A histidine sits among leucines and aromatic rings on a largely helical face of our target, a CGCGG family rSAM-modified RiPP protein from Bacillales. Asparagines and acidic side chains share that surface, and the binder is a 121-residue nanobody. All structures and outcomes here are computed, and none comes from an assay.

Target: MEKNWSVSLEEDNYINNIELLVNDALTAVSQTAKGFYVNIVTPAKLGNPDDYLTDVLQLHFGNKVDAQFIDQCGCGGYVLRVWKSK

Starting nanobody: QVQLVESGGGLVQPGGSLRLSCAASGRDFERYAVNWVRQPPGKGLEWVSGILGITLEATYADSVEGRFTIIRDNDKKMVYLQMTSLKTEDTAVYYCAKGSEVLIRLRHGYEGQGTQVTVSS

Predicted complex (target, then binder):
């Protein structure tokens, strides 16, 4: 993705399978071009993605990414913005 | 859902090479990131390398970059760790794990057998 973009990982199958959510988030970040970000919208029921997603992203991408919790969206989900900085 | 089993460890001399295998079973293997972690004698677990399922993007710990290569074959449901220029510091039990499990295992430890790599003169 050679643009800033968003992916919603809020479907019920993610609530019941957090590992699928983690892998789809990794894929979205991998598909994000250097200099752009992806907003990852996660289910409210799973709580703040900083508790379970940010560290996995740092493990796989290291200093190539910078993740920031931005806001809870109007839908109730949490938005994690991941910059592909390198 | 996806279950992973390690093999291929052994005794090698410093500077030697070895290839570890991670055999997967279950559905949707091609979507799951797979990681190698290791536990040196008397130490905690440390992450070694990971590979994404769909994009095949591979990453490495600084200590192994340039020496180890992670390889994925989705048709055979296999992940390999090709290790070269082995050092005594690489001596450890090696495990393969799914992406989300790695952080849990880094906190609580592995209880499986893993595969032992011993680098010794």
């Amino acid at each position: 993705m050679e643009k800033n973009w968003s992916v919603s990982l809020e479907e019920d199958n993610y609530i019941n399978n957090i590992e699928l959510l983690v892998n789809d988030a990794l894929t979205a970040v991998s598909q994000t071009a250097k200099g752009f970000y992806v907003n990852i919208v996660t289910p409210a029921k799973l709580g703040n993605p900083d508790d379970y997603l940010t560290d996995v992203l740092q493990l796989h991408f290291g200093n190539k990414v910078d993740a920031q919790f931005i806001d809870q969206c109007g839908c109730g989900g949490y938005v994690l913005r991941v910059w592909k900085s390198k | 859902q996806v279950q992973l089993v390690e093999s291929g460890g052994g005794l090698v001399q410093p500077g030697g090479s070895l290839r570890l295998s991670c055999a997967a079973s279950g559905r949707d293997f091609e979507r799951y990131a797979v990681n190698w972690v290791r536990q040196p004698p008397g130490k905690g677990l440390e992450w070694v390398s990971g590979i994404l399922g769909i994009t095949l993007e591979a990453t490495y710990a600084d200590s192994v970059e340039g020496r180890f290569t992670i390889i994925r074959d989705n048709d055979k449901k296999m992940v390999y760790l090709q290790m070269t220029s082995l050092k005594t510091e690489d001596t450890a039990v090696y495990y393969c794990a799914k992406g989300s499990e790695v952080l849990i295992r880094l906190r609580h430890g592995y209880e499986g057998q893993g595969t032992q790599v011993t680098v010794s003169s």

Numbering runs sequentially along each chain, without an antibody scheme. Each variant edits the nanobody, starting from the best design so far, and is compared with that design.

The first edit is A33->L, at an alanine whose backbone hydrogen-bonds to target N23. Does it push affinity up or down?

Prediction: Up, and the edit is carried forward. Leucine keeps that bond and reaches target L26 and H60, probably filling space that alanine leaves empty.

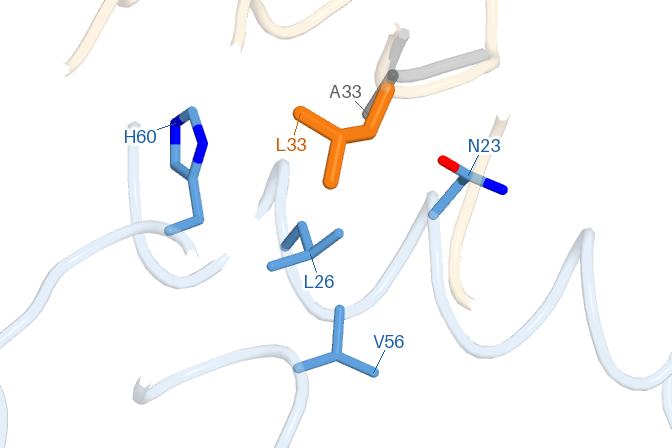
A33->L, with the old side chain gray, the new one orange, and target N23, L26, V56 and H60 blue. The close-ups each come from a single predicted structure, whose polar contacts are dashed; some don't hold up in repeat predictions, and the text doesn't count them.

G50->P and I51->N change two residues that only graze target H60. What is the consequence for binding?

Prediction: Greatly reduced binding, with no reliable pose. Proline may distort the strand, and asparagine may weaken the nanobody's own hydrophobic packing.

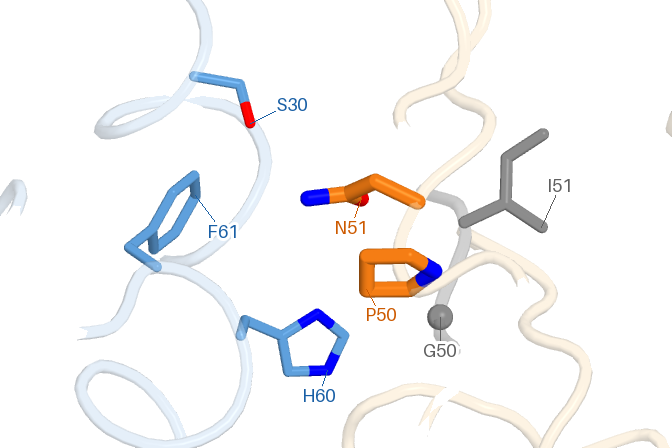
G50->P and I51->N, with target S30, H60 and F61.

Binder L52 rests against target L26 and H60, while binder T55 hydrogen-bonds to target S30. What's the verdict on L52->N with T55->N?

Prediction: Strongly unfavourable. No convincing complex emerges. A polar amide may be a poor substitute for leucine here, though either edit could be responsible.

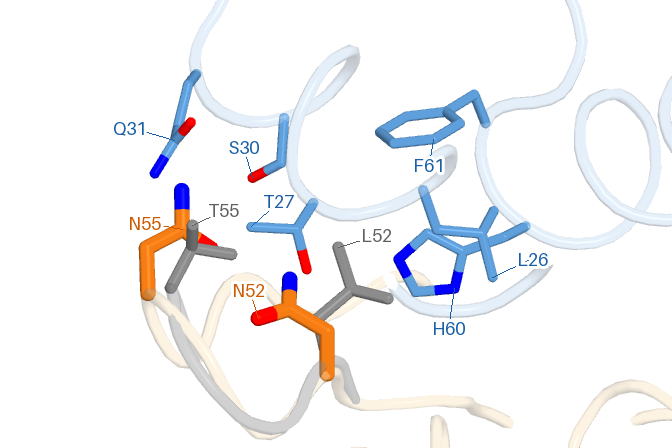
L52->N and T55->N overlaid on the earlier pose, near target L26, S30 and H60.

Binder I54 leans on target T27, and binder E101 brushes target E19. Which way do I54->G and E101->D move affinity?

Prediction: Neither way, it seems, so they are not kept. Glycine gives up the packing and aspartate sits near the like-charged target E19. New hydrogen bonds from binder R31 and Y32 may compensate.

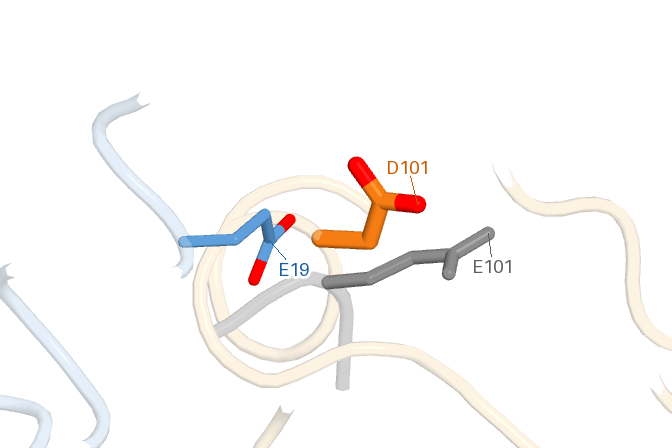
E101->D beside target E19.

A58->P changes an alanine with no lasting target contact. What happens to binding?

Prediction: It is greatly reduced. Proline makes no lasting contact either, and the small shifts elsewhere don't explain the drop.

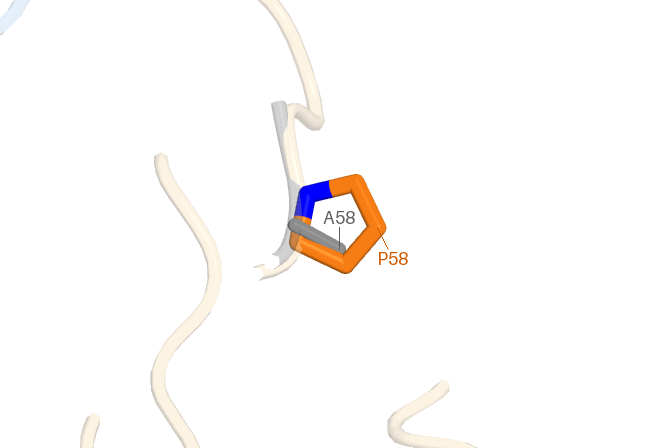
A58->P, with no target residue near enough to draw.

Binder R31 lies against target L20 and forms a salt bridge with target D24. How does R31->Y fare?

Prediction: Badly, with much weaker binding and no dependable pose. Tyrosine cannot form the salt bridge, and its bulky ring may be hard to accommodate.

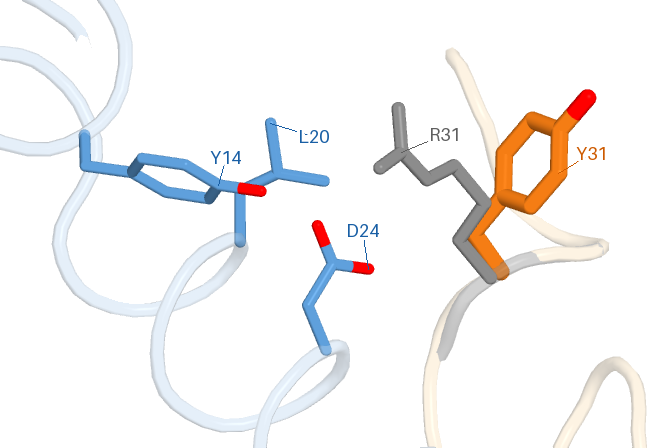
R31->Y overlaid on the earlier pose, with target Y14, L20 and D24.

Binder S100 touches target V56 and hydrogen-bonds to target E19, which binder E101 hardly reaches. Do S100->K and E101->R raise or lower affinity?

Prediction: They lower it sharply, leaving the pose uncertain. Positive charges look attractive beside a glutamate, but lysine may be forced against hydrophobic target residues.

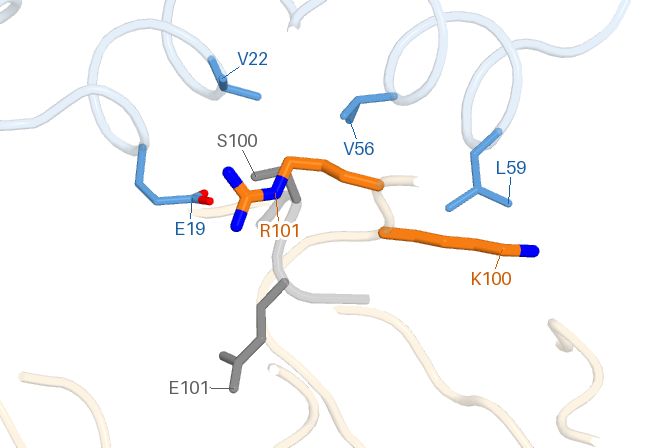
S100->K and E101->R overlaid on the earlier pose, with target E19, V22, V56 and L59.

Next, I54->G is paired with S100->F. The isoleucine contacts target T27, and the serine target E19 and V56. What is the effect on binding?

Prediction: Greatly enhanced binding, and both edits are carried forward. Phenylalanine nestles against target I18 and Y52 and keeps the backbone bond to target E19, while glycine makes little contact. Burying the ring is the likely gain, since I54->G brought no benefit in its earlier pairing, but neither edit is tested alone.

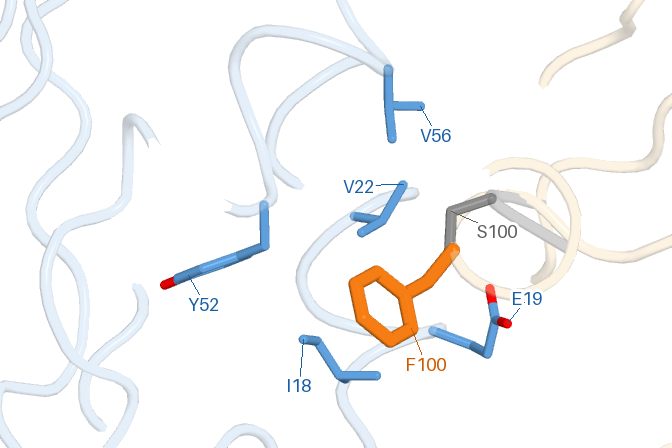
S100->F among target I18, E19, V22, Y52 and V56.

Binder F100 now meets target I18 and Y52, and binder E101 bonds through its backbone to target E19 despite their like charges. What's the verdict on F100->M with E101->L?

Prediction: Unfavourable, with weaker binding. Both backbone bonds survive, and methionine touches target V22 and Y52 but misses I18. That loss may outweigh any relief from removing the charge.

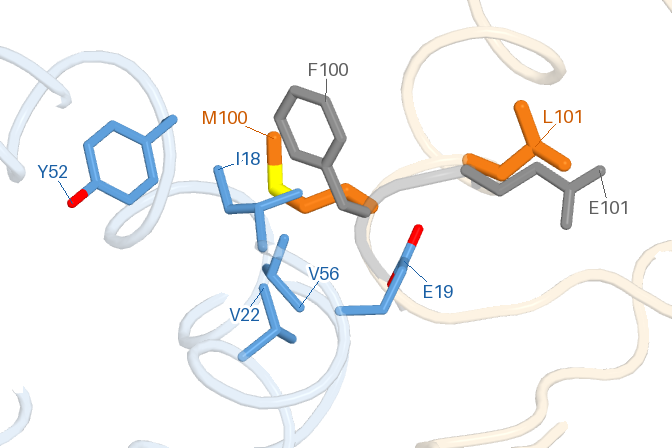
F100->M and E101->L, with target I18, E19, V22 and Y52.

Binder L52 contacts target L26, while binder T59 hydrogen-bonds to both the backbone and side chain of target H60. Do L52->R and T59->D send affinity up or down?

Prediction: Far down. Arginine only skims the target, and aspartate holds target H60 but loses the bond to its backbone. Both edits bring charge to partly hydrophobic surroundings, which is probably costly.

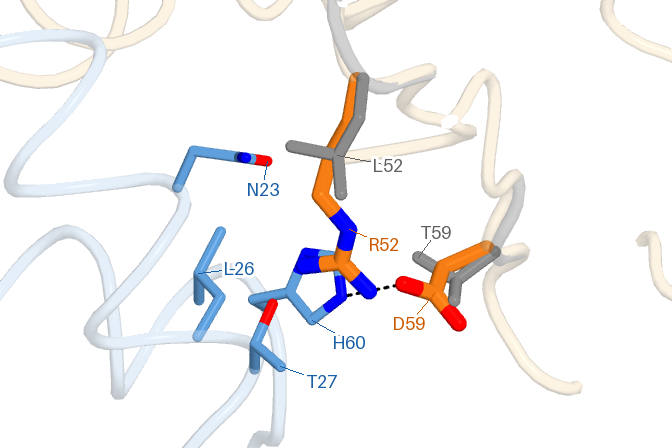
L52->R and T59->D, with the old binder overlaid on the new pose, near target N23, L26, T27 and H60.

G50->P returns on its own, at a glycine that scarcely meets target H60. What does it do to binding?

Prediction: Binding falls steeply, and no trustworthy pose remains. Proline alone is enough, plausibly because its ring restricts the backbone and removes an amide hydrogen the strand needs.

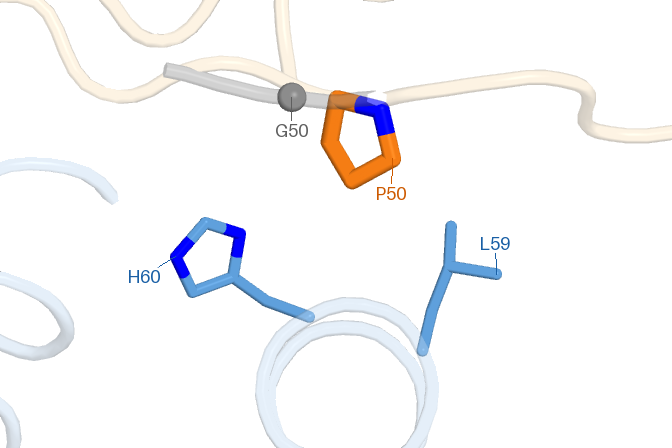
G50->P near target L59 and H60.

Binder L52 sits against target L26, and the backbone of binder G53 bonds to target N23. How do L52->I and G53->K fare?

Prediction: Very unfavourably. Lysine keeps the backbone bond and even adds a salt bridge to target D24, while isoleucine trades target L26 for T27 and F61. Losing the leucine's fit or the glycine's flexibility may cost more than these contacts repay.

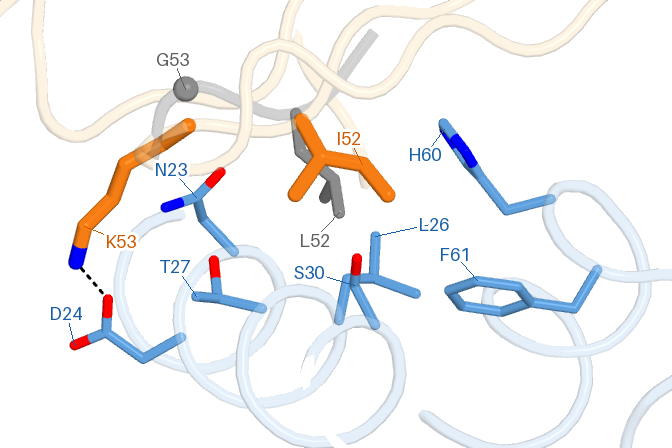
L52->I and G53->K, with target N23, D24, L26, T27 and F61.

Binder R31 pairs with target D24 and now bonds through its backbone to target N23. Which way does R31->H push affinity?

Prediction: Neither direction, apparently, and arginine stays. Histidine keeps the backbone bond without the salt bridge, while binder L33 and N35 gain contacts with target H60. Lost charge alone is therefore unlikely to explain the earlier tyrosine result.

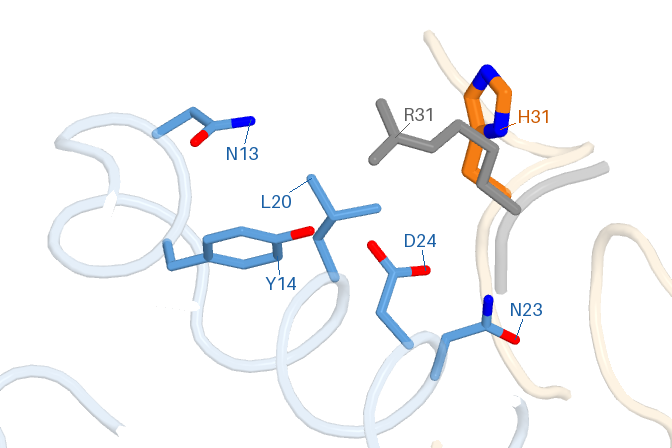
R31->H near target L20, N23 and D24.

Binder Y32 hydrogen-bonds to target N17 and lies across target E19 and L20, while binder G50 grazes target H60. What follows from Y32->F with G50->S?

Prediction: Essentially unaltered binding, and neither edit is kept. Phenylalanine retains the packing without the hydrogen bond, and serine gains a bond to target H60. The effects may be small, or may cancel.

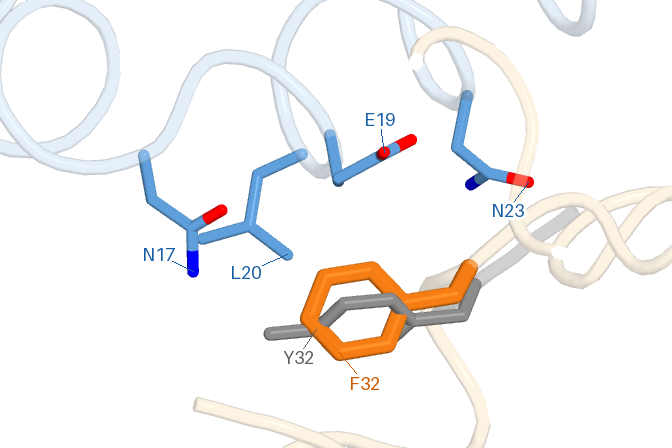
Y32->F with target N17, E19, L20 and N23.

Binder F100 presses on target I18 and Y52, and binder L106 on target L59. What's the verdict on F100->I with L106->I?

Prediction: Neutral, so the best design so far stands. Binder I100 contacts target I18, E19, V22 and Y52, while binder I106 has no stable contact. Position 100 seems able to manage without an aromatic ring.

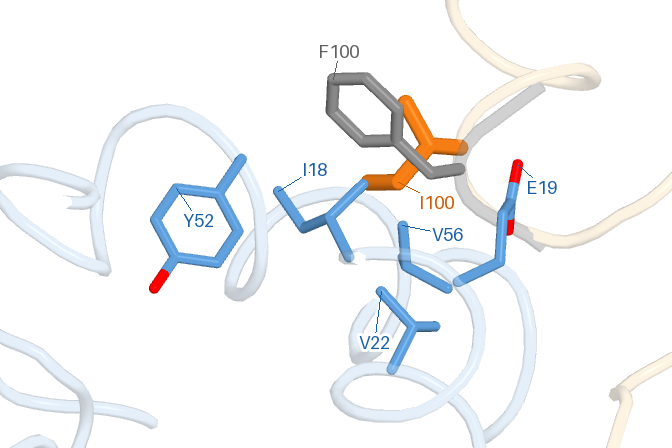
F100->I among target I18, E19, V22, Y52 and V56.

A58->P comes with F100->Y. The alanine has no regular target partner, and the phenylalanine rests on target I18 and Y52. Does affinity go up or down?

Prediction: Up, and both edits are kept. Tyrosine preserves that packing and the backbone bond to target E19, while proline stays clear of the target. Elsewhere, binder L33 regains target H60 and binder R107 bonds to the backbone of target D51, though binder T55 and T59 each lose a hydrogen bond. A58->P alone was very harmful in an earlier design, and the contacts neither explain the reversal nor settle which edit helps.

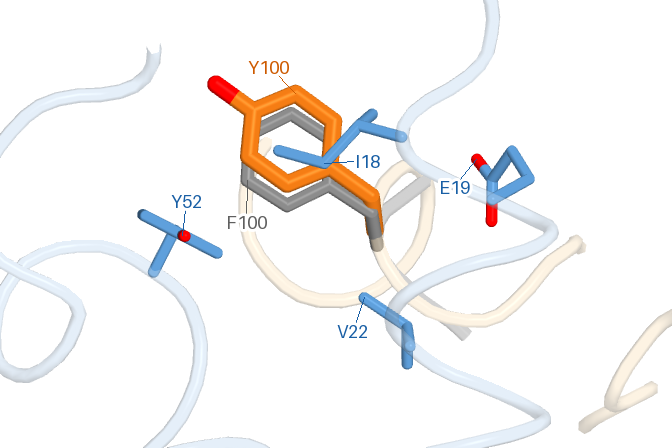
F100->Y with target I18, E19, V22 and Y52.

That variant is the best overall. It carries A33->L, I54->G, A58->P and S100->Y, has a confidently modelled interface, and is predicted to bind far better than the starting nanobody.

Final design: QVQLVESGGGLVQPGGSLRLSCAASGRDFERYLVNWVRQPPGKGLEWVSGILGGTLEPTYADSVEGRFTIIRDNDKKMVYLQMTSLKTEDTAVYYCAKGYEVLIRLRHGYEGQGTQVTVSS

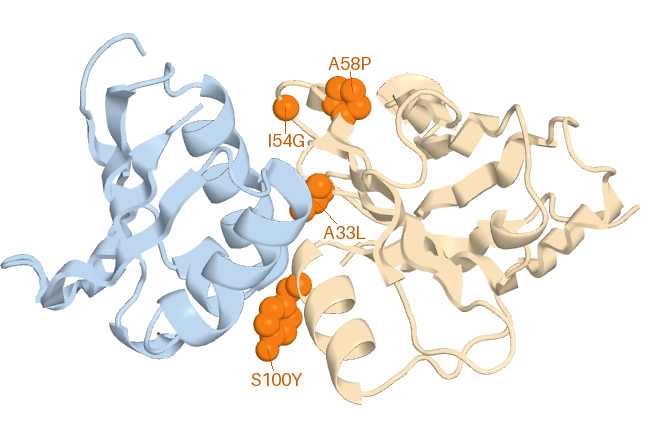
The final complex, with the target pale blue, the binder pale orange, and side chains that differ from the start as orange spheres.

So what does this target want? The predictions favour a substantial hydrophobic or aromatic side chain at binder position 100 that reaches both target I18 and Y52, as tyrosine, phenylalanine and isoleucine do. They also favour leucine at binder positions 33 and 52, near target H60 and L26, with binder T59 hydrogen-bonding to the histidine. Binder W47, L103 and L106 extend the packing along the target's Y52 to H60 stretch.

Much of the modelled polar grip comes from the binder's backbone, with positions 31, 33 and 53 holding target N23 and positions 99 to 101 holding target E19. Binder position 31 accepts arginine or histidine, position 54 can be glycine, and proline at 58 appears to depend on context. The predictions argue against proline at 50 and tyrosine at 31. With less certainty, since those edits came in pairs, they also argue against replacing binder L52 or adding charge at 53, 59 or 100, even when an opposite charge lies nearby.